Nanobody variants against a TfoX/Sxy family protein

The starting design is a 118-residue nanobody that sits against a mostly helical surface of a TfoX/Sxy family DNA transformation protein from Caulobacteraceae. Every structure and outcome described here is a prediction, and none rests on a binding measurement.

Target sequence, possibly one domain of the protein: MDRPVSELRGLGTVSSRLLASVGILRESDLRALGPVEAFARVRMAADPKVSLNLLYAMQAALLGIDWRQLAPEVRRALRDEALGQRPGRS

Starting design: EVQLVESGGGLVQPGGSLTLSCAASGFIFSIYTMAWYRQAPGKKRELVAGVFLSGITQYMDSVKGRFTISRDNAKNSVYLQMNSLRAEDTAVYYCAALGYGRNSYDYWGQGTLVTVSS

Predicted starting complex, target first:
Amino acid sequence: MDRPVSELRGLGTVSSRLLASVGILRESDLRALGPVEAFARVRMAADPKVSLNLLYAMQAALLGIDWRQLAPEVRRALRDEALGQRPGRS
Amino acid sequence: EVQLVESGGGLVQPGGSLTLSCAASGFIFSIYTMAWYRQAPGKKRELVAGVFLSGITQYMDSVKGRFTISRDNAKNSVYLQMNSLRAEDTAVYYCAALGYGRNSYDYWGQGTLVTVSS
Repeated sequence: MDRPVSELRGLGTVSSRLLASVGILRESDLRALGPVEAFARVRMAADPKVSLNLLYAMQAALLGIDWRQLAPEVRRALRDEALGQRPGRS
Repeated sequence: EVQLVESGGGLVQPGGSLTLSCAASGFIFSIYTMAWYRQAPGKKRELVAGVFLSGITQYMDSVKGRFTISRDNAKNSVYLQMNSLRAEDTAVYYCAALGYGRNSYDYWGQGTLVTVSS
């Protein structure tokens, strides 16, 4: 089932509007990019001060859990990847 | 064709142990996050454990310390070792492959029943 991102656990109205502003409307859009790339697009094009909580919320939503339930090592790995990501490389 | 085939379910007494296995084919296993979900009658399906490409693991709180997820990329397999089983662990357990990136899709197995009962 290809739900709007607003129907995923932990992604509310504010998160959904940010994701929509960079073309991420549905669960399949989010899965195609992954949480790190989606976060990078939001930071670059919509809100350069967006919280890492959005990054964690997207990963948790794709797993079907609340982001506060993400293990600390999972959050750390996501943050490290997101902060090390560079456009045009890889 | 993509297949996820679970095995290892069955009837076990409280305090007992089971090992679930999931054999995958038809996709590039090593680039997927692998996970086990479960669904008890009348309940929502819930994440039990996940293992990321990096080997980092995620567990639901109620199974942490009792269950261990592992993957073997050479055998395209993921495992769930379940120890100290409780009646509350009774459910159908599903293997899932969670993909990210262009043209990635989630894949689900058909499930294996675990019953914890005296």

Residues are numbered sequentially along each chain, not by an antibody scheme. In the binder's framework, Tyr37 rests on target Leu63 and hydrogen-bonds to its backbone, while Leu47 lies against target Ile65. CDR2 presents Phe52, Ile56 and Gln58 to target residues between Gln59 and Val74, and CDR3 reaches the region around target Arg31. Each trial makes one replacement in the parent sequence, meaning the best design so far, and a replacement is carried forward only if it scores above that parent.

The first trial, F52L, scores far below the parent sequence. Binder Phe52 lies against target Gln59 and Val74, and with leucine there is no reliable model of the complex. Leucine is also hydrophobic, so the size or flat shape of the ring probably matters.

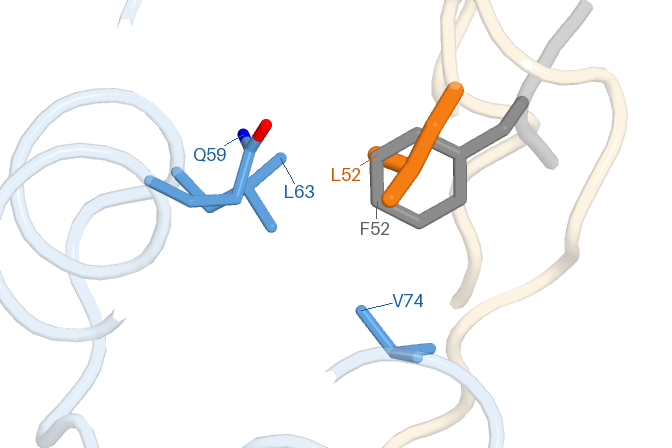
F52L near target Gln59, Leu63 and Val74, with the old side chain gray, the new one orange and target residues blue. Here and below, any dashes link polar atoms that lie close in one sampled model; the text counts only contacts that most of the models share.

Q58F also scores far below the parent. Binder Gln58 touches target Ile65 and Leu70 and hydrogen-bonds to the backbone of target Gln69 and Ala71. A phenylalanine side chain cannot form these bonds, which may be why the variant's placement is uncertain.

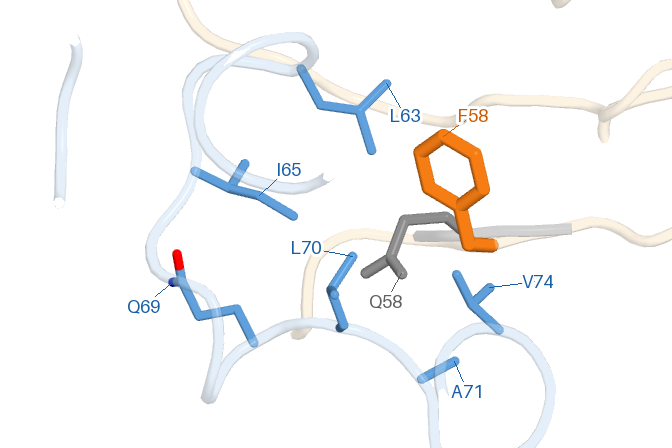
Q58F laid onto the parent's pose, with target Ile65, Gln69, Leu70 and Ala71.

With Q58Y, the design again falls far below the parent and lacks a dependable pose. Tyrosine can hydrogen-bond, but a hydroxyl at the end of a rigid ring is presumably a poor substitute for an amide fitted to the target backbone.

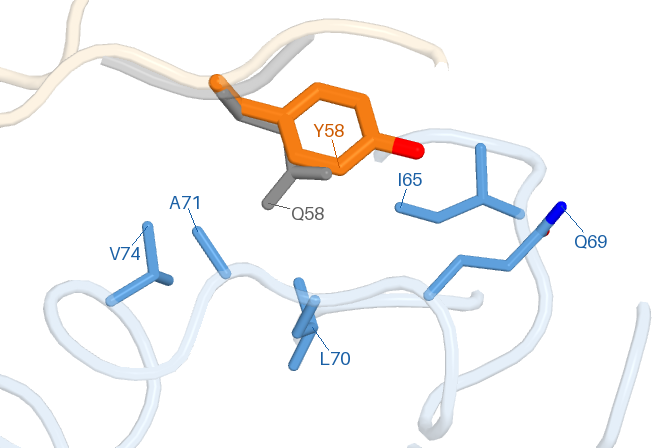
Q58Y superimposed on the parent's pose, beside target Ile65, Gln69, Leu70 and Ala71.

G99A scores below the parent. Binder Gly99 only grazes target Arg31, yet adding a methyl group leaves the binding mode unresolved. The contacts do not explain this, though CDR3 may need a backbone conformation that glycine adopts most easily.

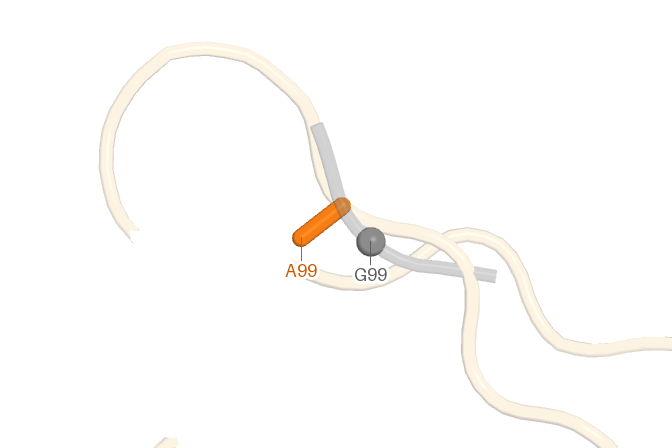
G99A, with no target residue near enough to be drawn.

The replacement Y100S scores about level with the parent and is not retained. Binder Tyr100 contacts target Gly34, Pro35 and Leu62 and hydrogen-bonds to target Gln59, whereas serine merely brushes target Arg31. The tyrosine therefore seems to contribute less than its contacts suggest.

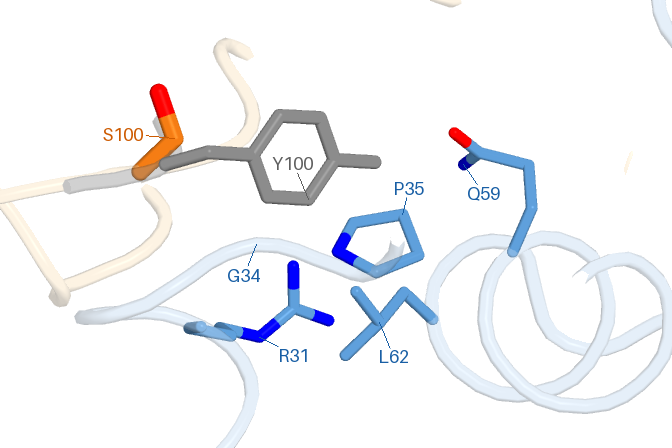
Y100S among target Arg31, Gly34, Pro35, Gln59 and Leu62.

L98F places the design below the parent. Binder Leu98 makes only glancing contact with target Arg31, Leu62 and Leu63. A larger side chain might be expected to close that gap, but the variant cannot be positioned reliably, perhaps because the ring fits poorly at the base of CDR3.

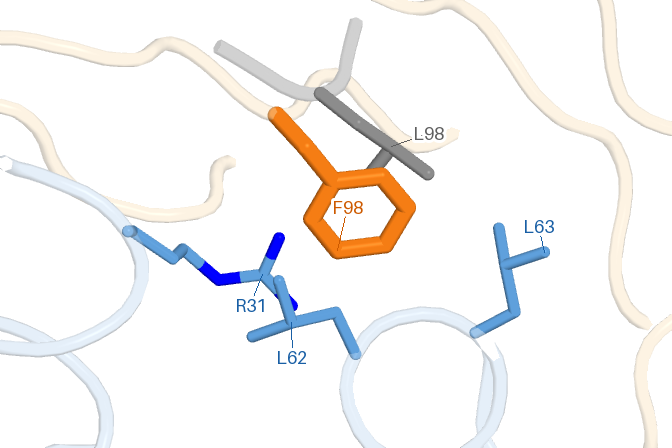
L98F beside target Arg31, Leu62 and Leu63.

I56F scores far below the parent. Binder Ile56 rests on target Glu73 and Val74, and phenylalanine yields no trustworthy arrangement. This helical surface appears to accommodate a compact, branched side chain more readily than an aromatic ring.

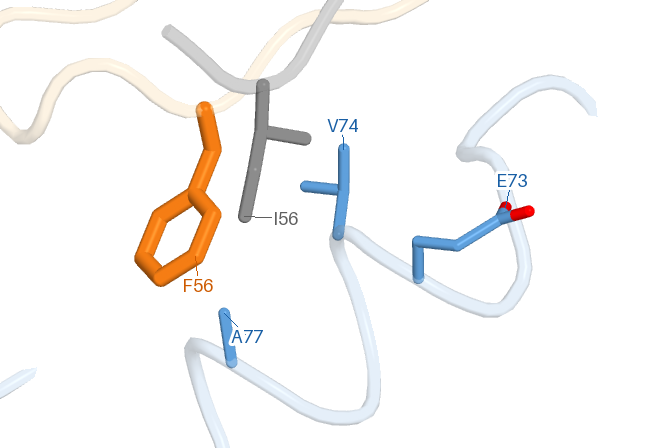
I56F with target Glu73, Val74 and Ala77.

For D106W, the result is far below the parent. Binder Asp106 forms a salt bridge with target Arg31, although it also lies near the like charge of target Glu27. Tryptophan removes both attraction and repulsion while adding considerable bulk, a plausible reason why the complex is no longer modelled with confidence.

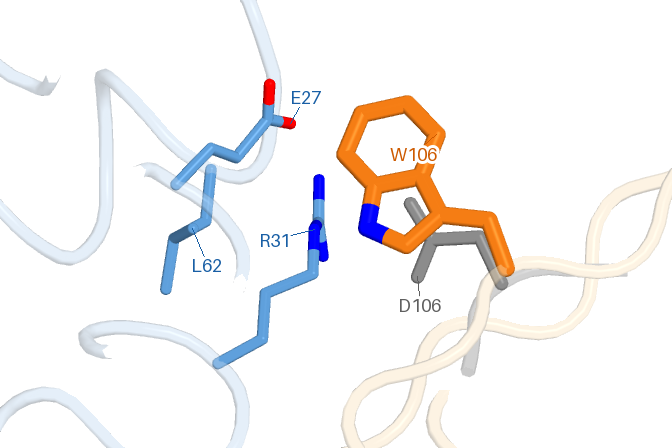
D106W overlaid on the parent's pose, with target Glu27, Arg31 and Leu62.

Q58L comes out far below the parent, with no well-defined pose. Leucine is close to glutamine in size and could in principle suit target Ile65 and Leu70, but its side chain cannot bond to the target backbone. Taken with the aromatic replacements, this points to loss of the amide as the shared problem.

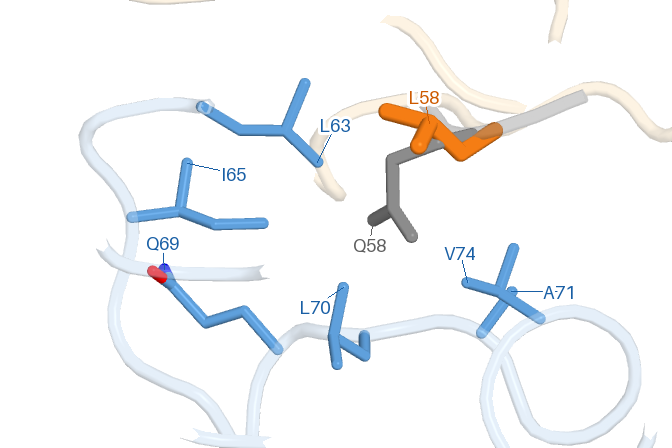
Q58L placed on the parent's pose, near target Ile65, Gln69, Leu70 and Ala71.

F52A scores far below the parent. Alanine removes the ring that covers target Gln59 and Val74, and the binder's position becomes uncertain. A methyl group probably leaves too much of that space empty.

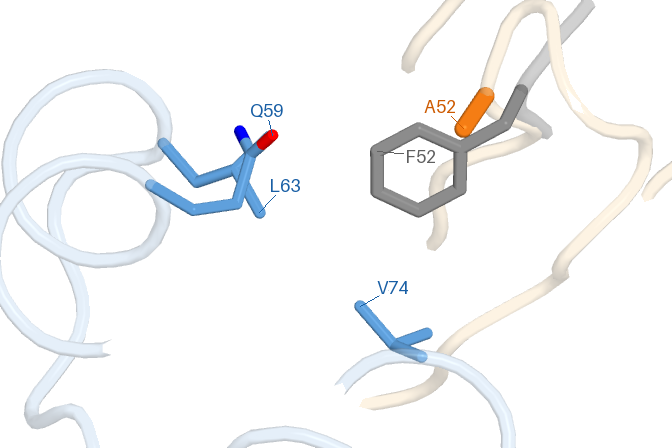
F52A laid onto the parent's pose, with target Gln59, Leu63 and Val74.

G99P takes the design far below the parent, and no reliable complex emerges. Binder Gly99 has almost no target contact to lose, so the likelier cause lies within the loop. Proline restricts the backbone more than alanine does, consistent with its larger penalty.

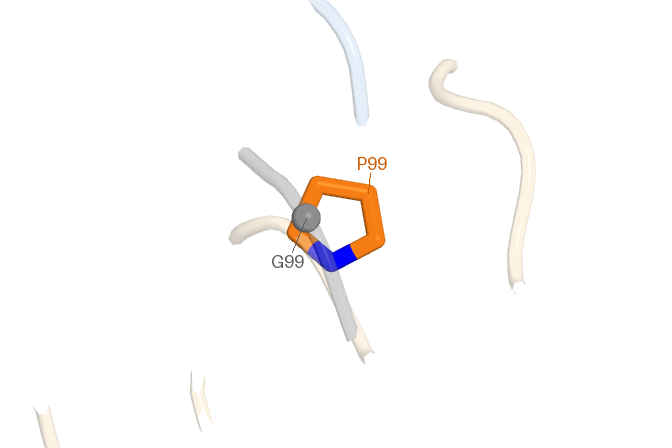
G99P superimposed on the parent's pose, with no target residue close enough to show.

G101L likewise scores far below the parent. The backbone of binder Gly101 hydrogen-bonds to that of target Arg31 and Ala32. The leucine variant has no convincing placement, possibly because a side chain obstructs this close approach or reshapes the loop.

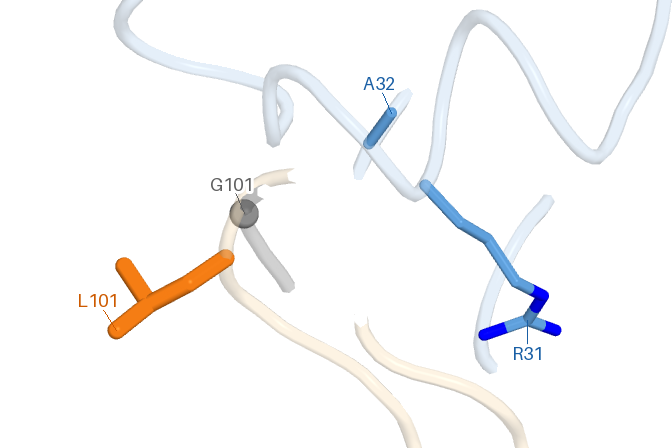
G101L overlaid on the parent's pose, beside target Arg31 and Ala32.

The F52H variant lands far below the parent. Histidine offers target Gln59 and Val74 a flat ring, but a smaller and more polar one, and the pose is again doubtful. Alongside leucine and alanine, it suggests that binder position 52 needs size, aromatic shape and hydrophobicity together.

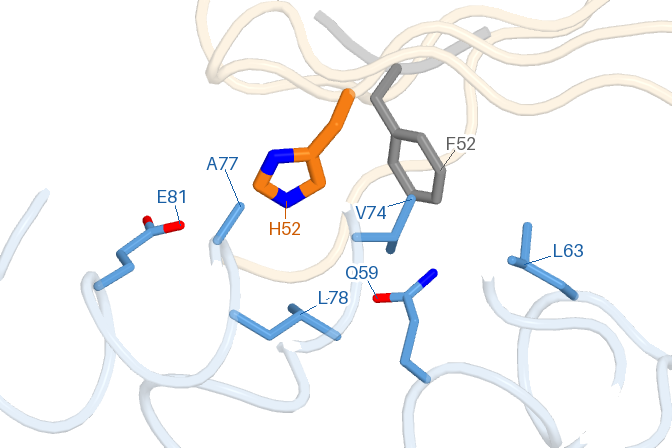
F52H among target Gln59, Leu63, Val74, Ala77, Leu78 and Glu81.

S104P scores above the parent. Binder Ser104 has no persistent contact with the target, whereas proline settles against target Arg31 and Ala32, and binder Tyr100 also gains contact with that arginine. The proline ring may help both by supplying nonpolar surface and by stiffening CDR3 in a suitable shape. S104P becomes part of the parent sequence.

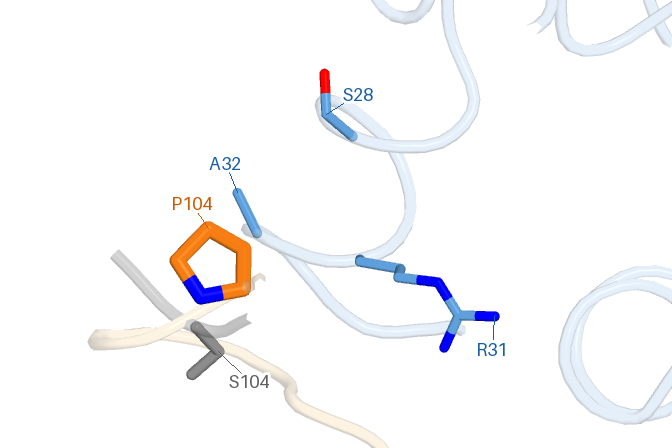
S104P with target Ser28, Arg31 and Ala32.

D106T scores above this new parent. Threonine exchanges the aspartate's salt bridge for a hydrogen bond to target Arg31 and removes the negative charge near target Glu27. Elsewhere, binder Met60 comes into contact with target Ile65 and Gln69. Since tryptophan also removes the charge yet fares badly on the earlier parent, the benefit probably depends on doing so with a small, polar side chain. D106T is carried forward.

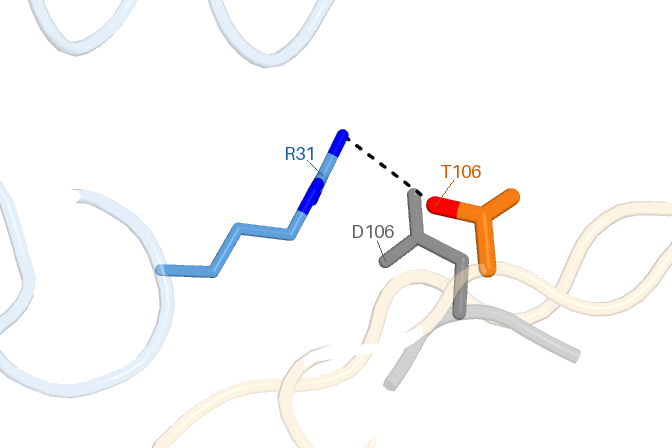
D106T beside target Arg31.

Y100N lifts the design above the S104P/D106T parent and is kept. In that parent, binder Tyr100 lies against target Arg31 and Leu62, while asparagine only skims target Arg31 and Ala32. Binder Tyr105 gains contact with target Asp2, but the binder's Met60 contacts and the backbone bond from its Gly101 to target Arg31 are lost. These changes do not clearly explain the gain. As with the neutral serine replacement, the ring appears dispensable, and asparagine may let the proline-containing loop settle differently.

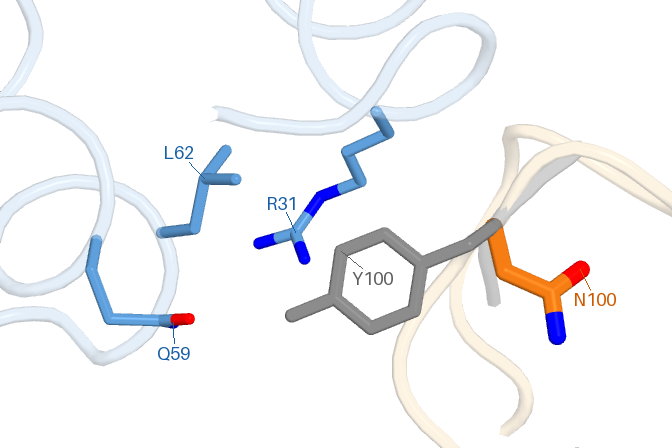
Y100N near target Arg31, Gln59 and Leu62.

The best design of the series is S104P/D106T/Y100N, which scores far above the starting design and has a confidently predicted interface. The principal framework and CDR2 contacts largely persist. In CDR3, Pro104 now rests on target Ser28 and Ala32, and Tyr105 on target Asp2 and Ser28.

Final design: EVQLVESGGGLVQPGGSLTLSCAASGFIFSIYTMAWYRQAPGKKRELVAGVFLSGITQYMDSVKGRFTISRDNAKNSVYLQMNSLRAEDTAVYYCAALGNGRNPYTYWGQGTLVTVSS

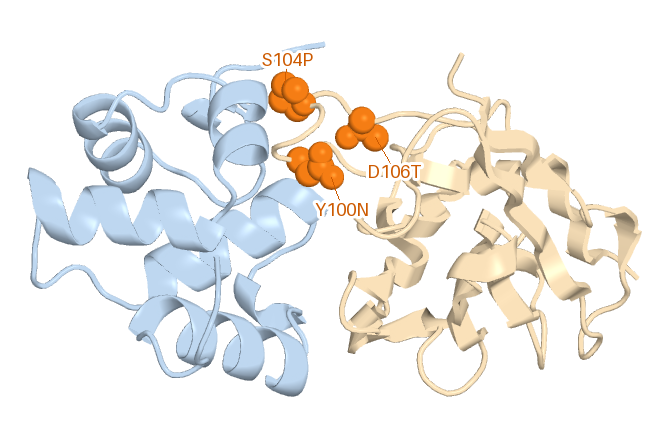
The whole final complex, with the target pale blue, the binder pale orange and the S104P/D106T/Y100N side chains as orange spheres.

Against this target, the predictions favor a binder whose CDR2 carries the interface with closely matched side chains. Position 52 calls for a large hydrophobic ring against target Gln59 and Val74, and position 56 for a branched aliphatic group against target Glu73 and Val74. Position 58 calls for a glutamine amide that reaches the backbone of target Gln69 and Ala71. Binder Tyr37, Leu47 and Tyr105 add further modelled contacts, although no trial tests them.

In CDR3, the predictions favor glycine at 99 and 101, proline at 104, a small, neutral hydrogen-bonding residue at 106 and, in that setting, asparagine at 100. They disfavor aromatic bulk at binder positions 56, 98 and 106, a smaller side chain at 52, loss of the amide at 58, and replacement of either of those glycines.